Scientist: What surface of the target does the binder cover? The target is an ArsR family transcriptional regulator from Halobacteriaceae, and the binder is a 92-residue minibinder.

Target: MTELESDEFYEAHAEYCGICANANRLKVLDLLKSGEAYSVSTIEEKTDIPQSTLSQHLKVMRDQGMLTREREGVRNFYSIADERIVDGIEVIQGVIRDQMNE

Starting binder: SEEAEAEAALSKVDPDLLFAFEQASYDLLKPGGVEKARKEASKFNKEELERIRIYWTNAKKEAEASPKGISEEQLEEFNLLLSVIEEAIAQK

Structure prediction before any mutation:
């Protein structure tokens, strides 16, 4: 028999997954899944997410522990904090692709 | 921690203006880069500029203390960035 987690665990899990409930944030995760670290300007260029909203997305994702920021000089670079996030995204993407195909 | 406090200081700064200023700071050593940074810095009020000064002062200290060290080019970028911020504060 499977034991349930605490209520606090499910609240934290729901909050974490809630970060992924945004198309622009999913684009950022998909861009970064290779493990490369990109500056904000590179992310903007590759995703076409407006600059002002992109900075807010990156802050939210970092605060939740989904992204890591590294500074080199005055420049900030972002990457995915945990490879398991990539694995989870790809599993869901597989379901979505199957549903969108006949 | 000092990093967490510096990050929290920026939470009260207009995020759109902060983003534009950060992007301008990447071009400080290029022709026209300092003028671009000055233009963006002028858009903050004094309180915001003081928070930004705290953030970048700590970022410079961290970079200087890093085992990787800091190049002369990066040091010049930090110094130019901080001078732009100080100048903007003085204009208020």
């Amino acid at each position: 028999m499977t034991e349930l987690e605490s209520d606090e665990f499910y609240e934290a899990h729901a909050e974490y997954c809630g970060i992924c409930a945004n198309a622009n944030r999913l684009k950022v995760l998909d861009l970064l899944k290779s493990g490369e670290a990109y500056s904000v300007s590179t992310i903007e260029e590759k995703t076409d997410i407006p600059q002002s909203t992109l900075s807010q997305h990156l802050k939210v994702m970092r605060d939740q522990g989904m992204l890591t920021r590294e500074r080199e000089g005055v420049r900030n670079f972002y990457s995915i904090a945990d490879e398991r996030i990539v694995d989870g995204i790809e599993v869901i993407q597989g379901v979505i692709r199957d549903q969108m195909n006949e | 921690s000092e990093e967490a406090e510096a990050e929290a200081a920026l939470s009260k700064v207009d995020p759109d203006l902060l983003f534009a200023f950060e992007q301008a700071s990447y071009d400080l050593l290029k022709p026209g880069g300092v003028e671009k940074a000055r233009k963006e810095a002028s858009k903050f009020n004094k309180e915001e500029l003081e928070r930004i000064r705290i953030y970048w002062t700590n970022a410079k200290k961290e970079a200087e203390a890093s085992p990787k060290g800091i190049s002369e080019e990066q040091l010049e970028e930090f110094n130019l960035l901080l001078s732009v911020i100080e100048e903007a504060i003085a204009q208020k």

Colleague: It covers a helical face running from the target's V40 to R62, and the neighboring strands and loop from R69 to Y78. Binder helix 2 lies across the helical face and reaches the strands, helix 1 meets R62 and R69, and helices 4 and 5 gather around R71 through R75. Every structure and effect we discuss is computed, with outcomes based on how a model rates the predicted interface, and nothing is measured.

Scientist: In helix 2, the binder's D16 rests against the target's S52. What does D16->Y do?

Colleague: The mutant ranks about level with the start, so the edit is not kept. Tyrosine reaches the target's Q51 as well as S52, while the binder's F19 picks up E44 and its Q23 picks up S41. Extra contact alone apparently adds little here.

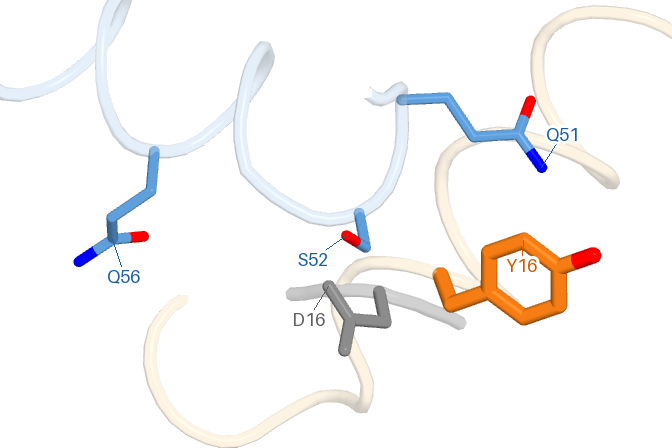
D16->Y near target Q51, S52 and Q56, with the old side chain gray, the new one orange and target residues blue. Here and below, any dashes link polar atoms that lie close in one sampled model; the text counts only contacts that most of the models share.

Scientist: F19, in the same helix, lies against the target's V40, Q51 and S55. What about F19->S?

Colleague: Predicted affinity is essentially unchanged, and F19 stays. Serine loses V40 but hydrogen-bonds to S55 and, through a backbone bond, to Q51. The binder's D16 also bonds to S52, and its Q23 meets Q51. In this design, those polar contacts may make up for the missing ring.

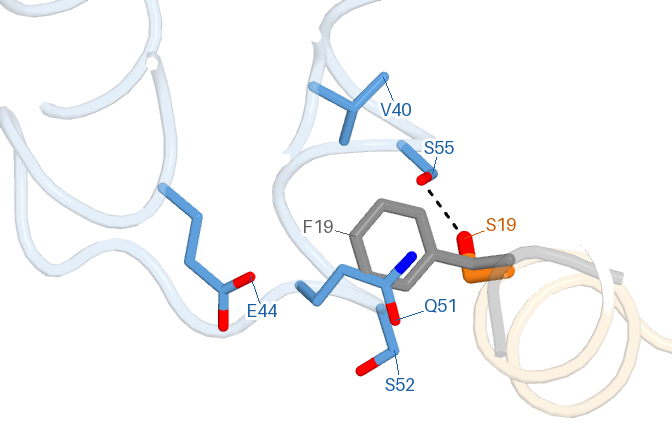
F19->S with target V40, E44, Q51, S52 and S55.

Scientist: Farther along helix 2, Y26 touches the target's V74 and R75 and makes hydrogen bonds involving backbone with R75 and N76. How does Y26->E fare?

Colleague: It ranks better and becomes the best design so far. Glutamate keeps the R75 contacts and hydrogen-bonds to the backbone of the target's V40 and S41, and to the S41 side chain. Those residues begin a helix, where exposed backbone NH groups suit a carboxylate, which probably explains the gain. Elsewhere, the binder's F19 reaches L58 and its Q23 gains V40 and a bond to E44, while its Y55 loses a bond to R69.

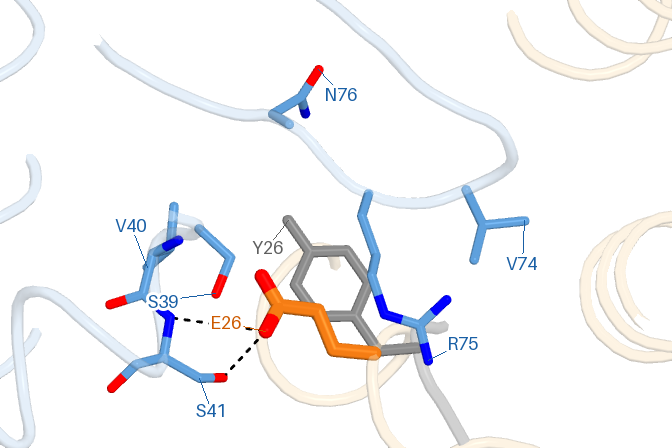
Y26->E with target S39, V40, S41, V74, R75 and N76.

Scientist: A59, in binder helix 4, sits against the target's R71. What happens with A59->G?

Colleague: By the model, this mutant is less likely to bind, so alanine stays. The prediction gives no reliable placement for the binder, leaving no new contacts to interpret. Glycine removes a methyl group and loosens helices, which this particular design may not tolerate.

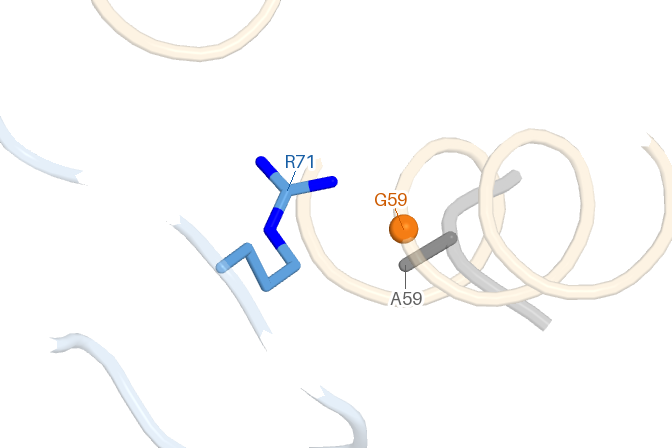
A59->G beside target R71.

Scientist: Back in helix 2, Q23 now contacts the target's V40 and Q51 and hydrogen-bonds to E44. And Q23->K?

Colleague: Predicted affinity increases, making this the best design so far. Lysine forms a salt bridge with E44, hydrogen-bonds to Q51 and still lies along V40. It likely suits the site because its carbon chain covers the valine while its charged tip complements the glutamate.

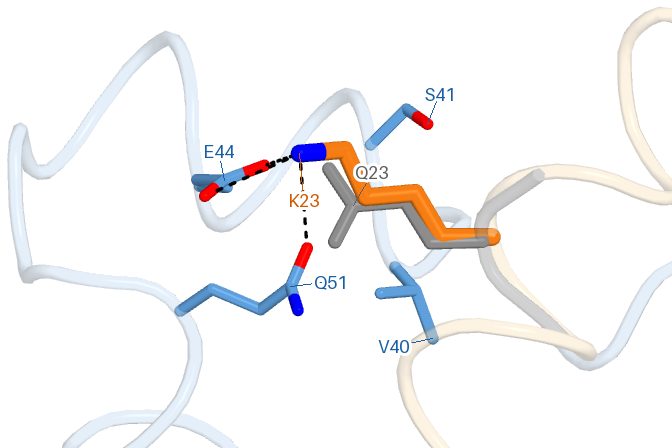
Q23->K with target V40, S41, E44 and Q51.

Scientist: The binder's F19 now nestles among the target's V40, Q51, L54, S55 and L58. What does F19->N give?

Colleague: A mutant that ranks far worse and is dropped. Asparagine hydrogen-bonds to S55 and the Q51 backbone, but loses V40, L54 and L58. The binder's K23 also loses its bond to Q51, and its E26 the bond to the V40 backbone. With those neighbors in place, the ring seems to fill a hydrophobic patch and steady the contacts around it.

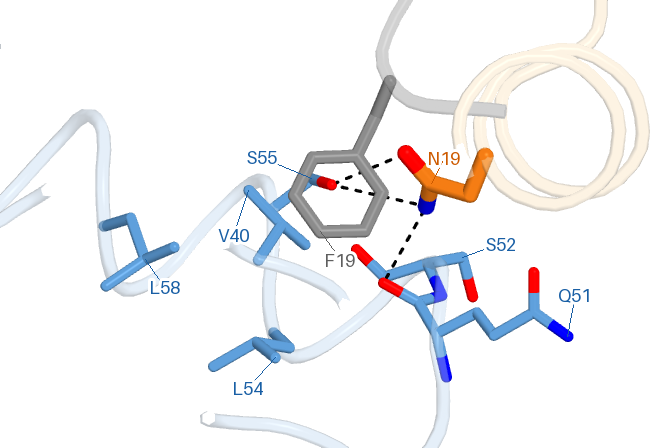
F19->N with target V40, Q51, S52, L54, S55 and L58.

Scientist: A63, in helix 4, makes no consistent contact with the target. What comes of A63->D?

Colleague: The model finds it more likely to bind, and it is carried forward as the best design so far. Aspartate forms a salt bridge with the target's R71. The binder's Y55 loses its hydrogen bond to that arginine and its Q74 eases away from G73, but the new charge pair apparently outweighs both losses.

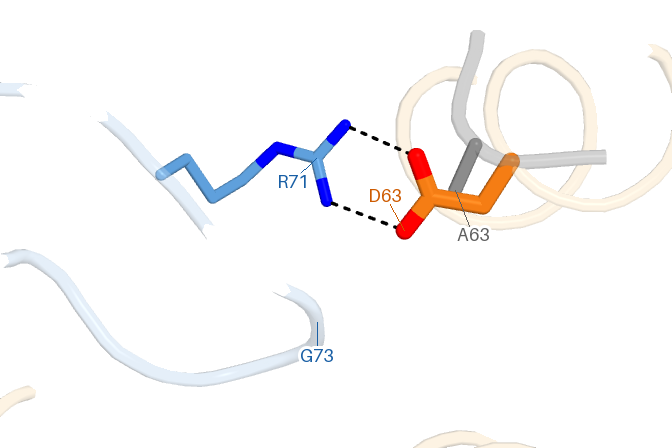
A63->D with target R71 and G73.

Scientist: The binder's E26 bonds to the target's V40 and S41 and also contacts R75. What about reversing its charge with E26->K?

Colleague: Predicted affinity decreases sharply, and glutamate stays. The model cannot settle on a bound arrangement. Presumably lysine is mismatched here: it cannot accept hydrogen bonds from the start of the helix, and it brings positive charge close to R75.

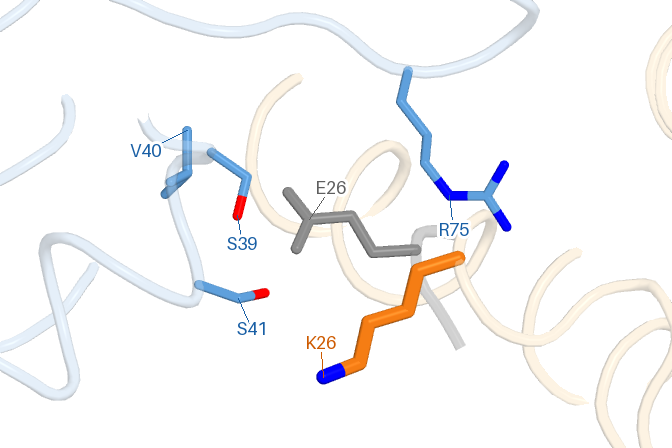
E26->K with target S39, V40, S41 and R75.

Scientist: In helix 1, E7 forms salt bridges with the target's R62 and R69. How does E7->V compare?

Colleague: It ranks about the same and is not adopted. Valine has no lasting contact with the target, so those bridges seem to contribute little. Exposed charge pairs often gain little over contact with water.

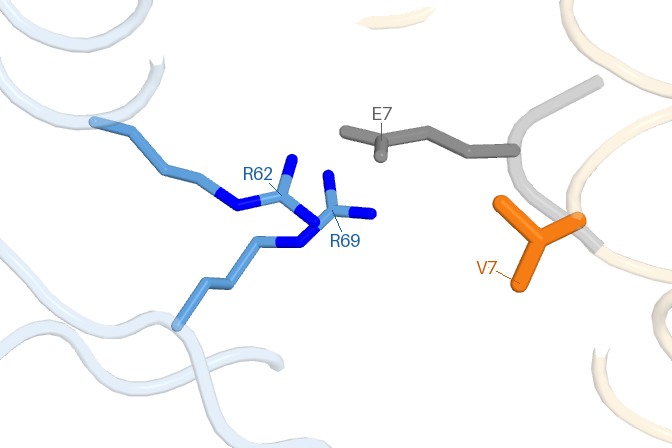
E7->V with target R62 and R69.

Scientist: E3, also in helix 1, only grazes the target's R69 at this stage. And E3->K?

Colleague: There is no real change in predicted affinity, so E3 remains. Lysine finds a salt bridge with the target's E70. This end of the binder appears to accept either charge.

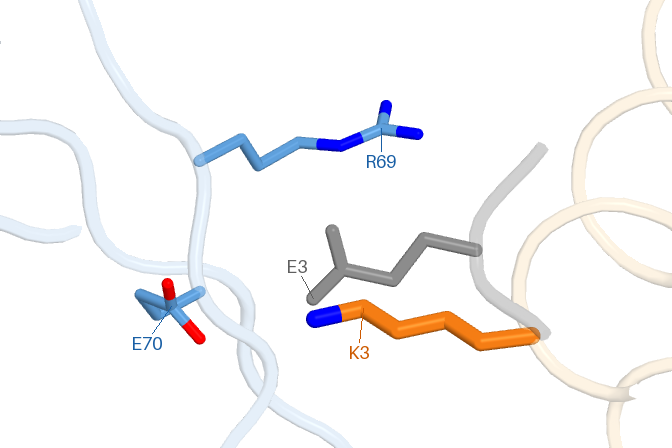
E3->K with target R69 and E70.

Scientist: Back to the binder's E26, with its bonds to V40, S41 and R75. What does E26->A do?

Colleague: That mutant ranks worse and is set aside. Alanine retains the contact and backbone hydrogen bond with R75, but the bonds to V40 and S41 disappear. This suggests that the carboxylate itself helps, beyond any benefit from removing the original tyrosine.

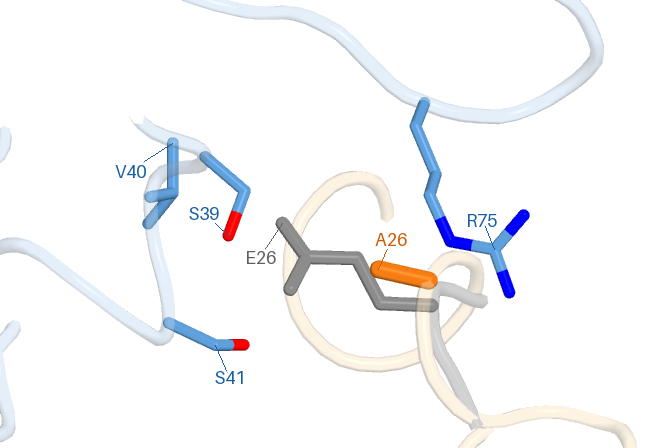
E26->A with target S39, V40, S41 and R75.

Scientist: The binder's Q74, in helix 5, just brushes the target's G73. What happens with Q74->H?

Colleague: By the model, it is about as likely to bind, and glutamine stays. Histidine settles against G73, but a glycine offers little surface, which may be why the closer contact makes no difference.

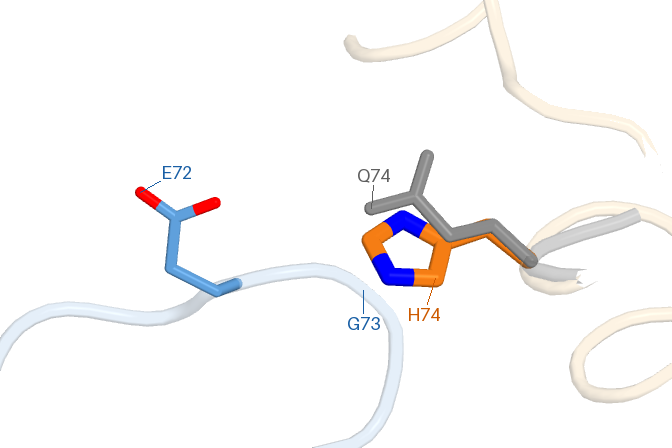
Q74->H with target E72 and G73.

Scientist: E22, in helix 2, hydrogen-bonds to the target's N76. How about E22->A?

Colleague: The ranking holds roughly steady, so the best design so far stands. Alanine loses the bond and is left only faintly in contact with N76. Unlike the glutamate at binder position 26, this one seems dispensable.

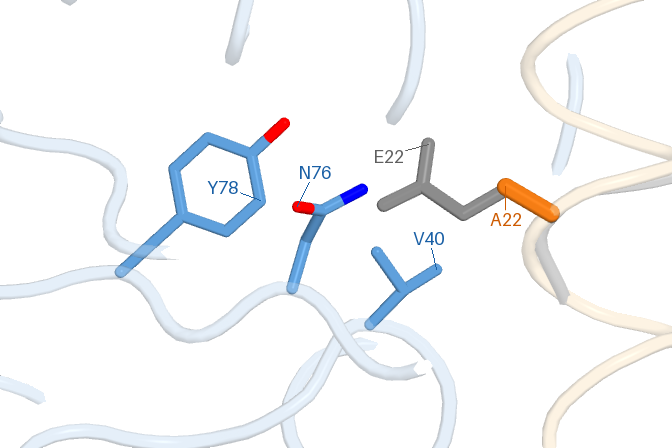
E22->A with target V40, N76 and Y78.

Scientist: In helix 4, E62 makes a salt bridge with the target's R71. What follows from E62->V?

Colleague: Predicted affinity stays about where it is, and the edit is left out. Valine hardly reaches R71. The binder's D63 is still there to pair with that arginine, which could make E62 redundant.

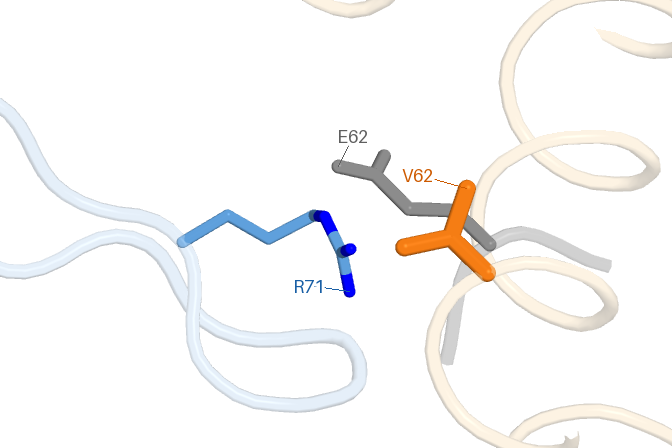
E62->V beside target R71.

Scientist: Its neighbor D63 also bridges to the target's R71. What about D63->W?

Colleague: The mutant is less likely to bind, by the model, so aspartate is retained. Tryptophan leans on the target's E72, and the binder's Y55 regains its hydrogen bond to R71, but the salt bridge is gone. Aspartate outranks both alanine and tryptophan here, so its charge is probably what counts.

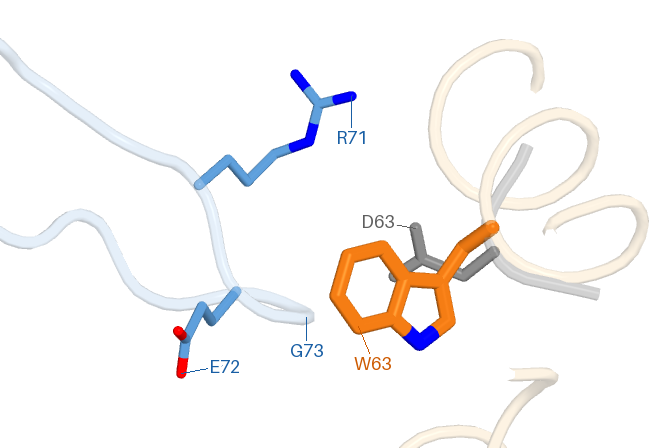
D63->W with target R71, E72 and G73.

Scientist: Returning to the binder's F19, set among V40, Q51, L54, S55 and L58, how does F19->R fare?

Colleague: It ranks far worse and is discarded. No dependable complex emerges from the prediction. Arginine is large, but placing its charge against the target's valine and leucines would likely be costly, so size alone does not seem to replace the ring.

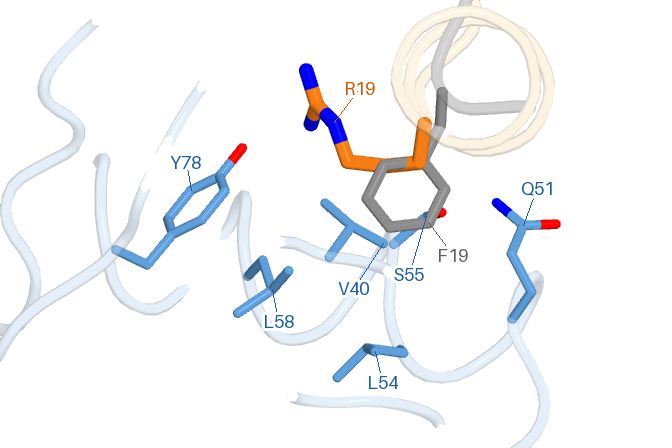
F19->R with target V40, Q51, L54, S55, L58 and Y78.

Scientist: W56, in helix 4, lies against the target's R71 and V74. What does W56->Q do?

Colleague: The two designs rank much alike, and tryptophan stays. Glutamine keeps no regular contact with the target. The binder's F78 and L81 also cover V74, which may explain why so large a side chain can be spared.

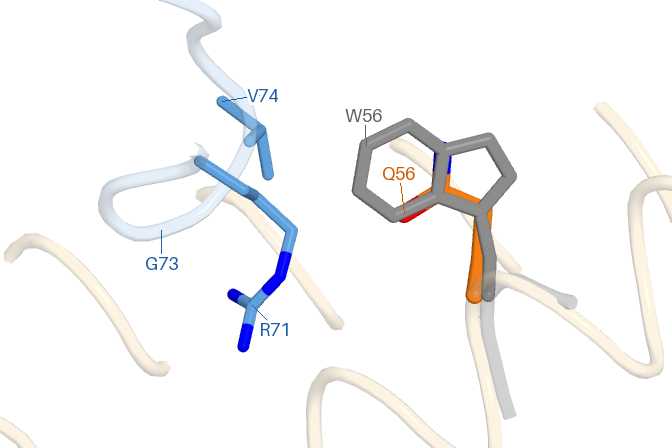
W56->Q with target R71, G73 and V74.

Scientist: What about F19->S on the best design so far, where the ring touches the target's V40, Q51, L54, S55 and L58?

Colleague: This time predicted affinity decreases, and F19 is kept. Serine hydrogen-bonds to Q51 and touches S55, but gives up V40, L54 and L58. The binder's P15 gains K59, while its K23 loses the bond to Q51. The same edit is neutral in the starting design, where the ring does not engage those leucines, so there is probably more to lose now.

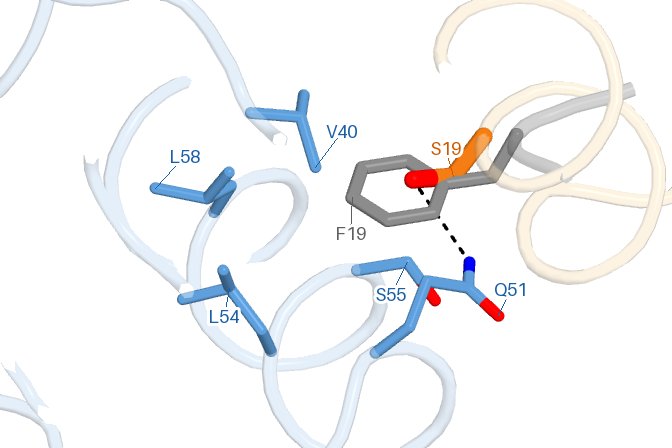
F19->S with target V40, Q51, L54, S55 and L58.

Scientist: And A59->G on this same design, with the helix 4 alanine still against the target's R71?

Colleague: Here it ranks better, and the edit is kept. Glycine makes a backbone hydrogen bond with R71. The binder's L10 meets R69, its S11 makes a backbone bond with the target's K59, and its P15 touches that lysine too. Meanwhile, its K23 loses Q51 and its W56 loses R71. Removing the methyl group may allow a closer fit. The design where this edit ranks worse lacks Q23->K + A63->D. Perhaps D63 holds R71 in place, but neither edit's part in the reversal is isolated.

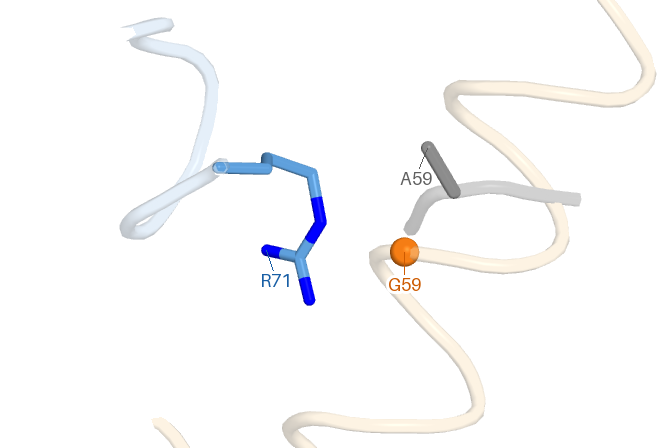
A59->G beside target R71.

Scientist: Which design is best overall?

Colleague: The one carrying Q23->K + Y26->E + A59->G + A63->D. It ranks far better than the start, and the model is confident in its interface.

Final binder: SEEAEAEAALSKVDPDLLFAFEKASEDLLKPGGVEKARKEASKFNKEELERIRIYWTNGKKEDEASPKGISEEQLEEFNLLLSVIEEAIAQK

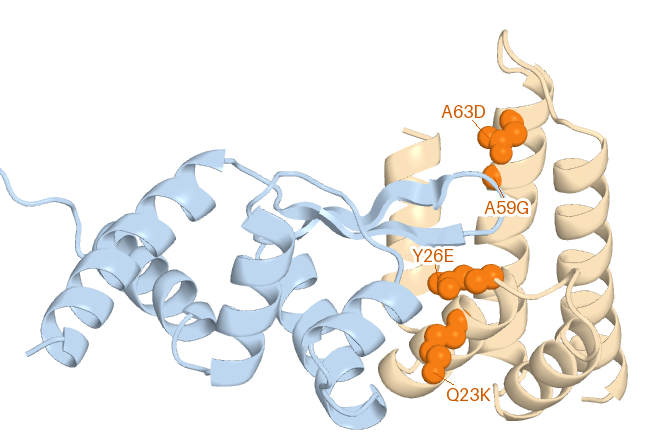
The final complex, with the target pale blue, the binder pale orange and side chains that differ from the start as orange spheres.

Scientist: So what does this target want from a binder?

Colleague: On binder helix 2, the predictions favor phenylalanine at 19 against the target's V40, L54 and L58, lysine at 23 to pair with E44, and glutamate at 26 to accept hydrogen bonds around S39 to S41. On helix 4, they favor aspartate at 63 to pair with R71, and glycine at 59, though only with K23 and D63 already present.

Binder positions 3, 7, 16, 22, 56, 62 and 74 each tolerate the one replacement tried, so a visible contact need not be an important one. The predictions argue against polar or charged side chains at 19 once the ring engages the leucines, against removing or reversing the charge at 26, and against trading the acid at 63 for bulk.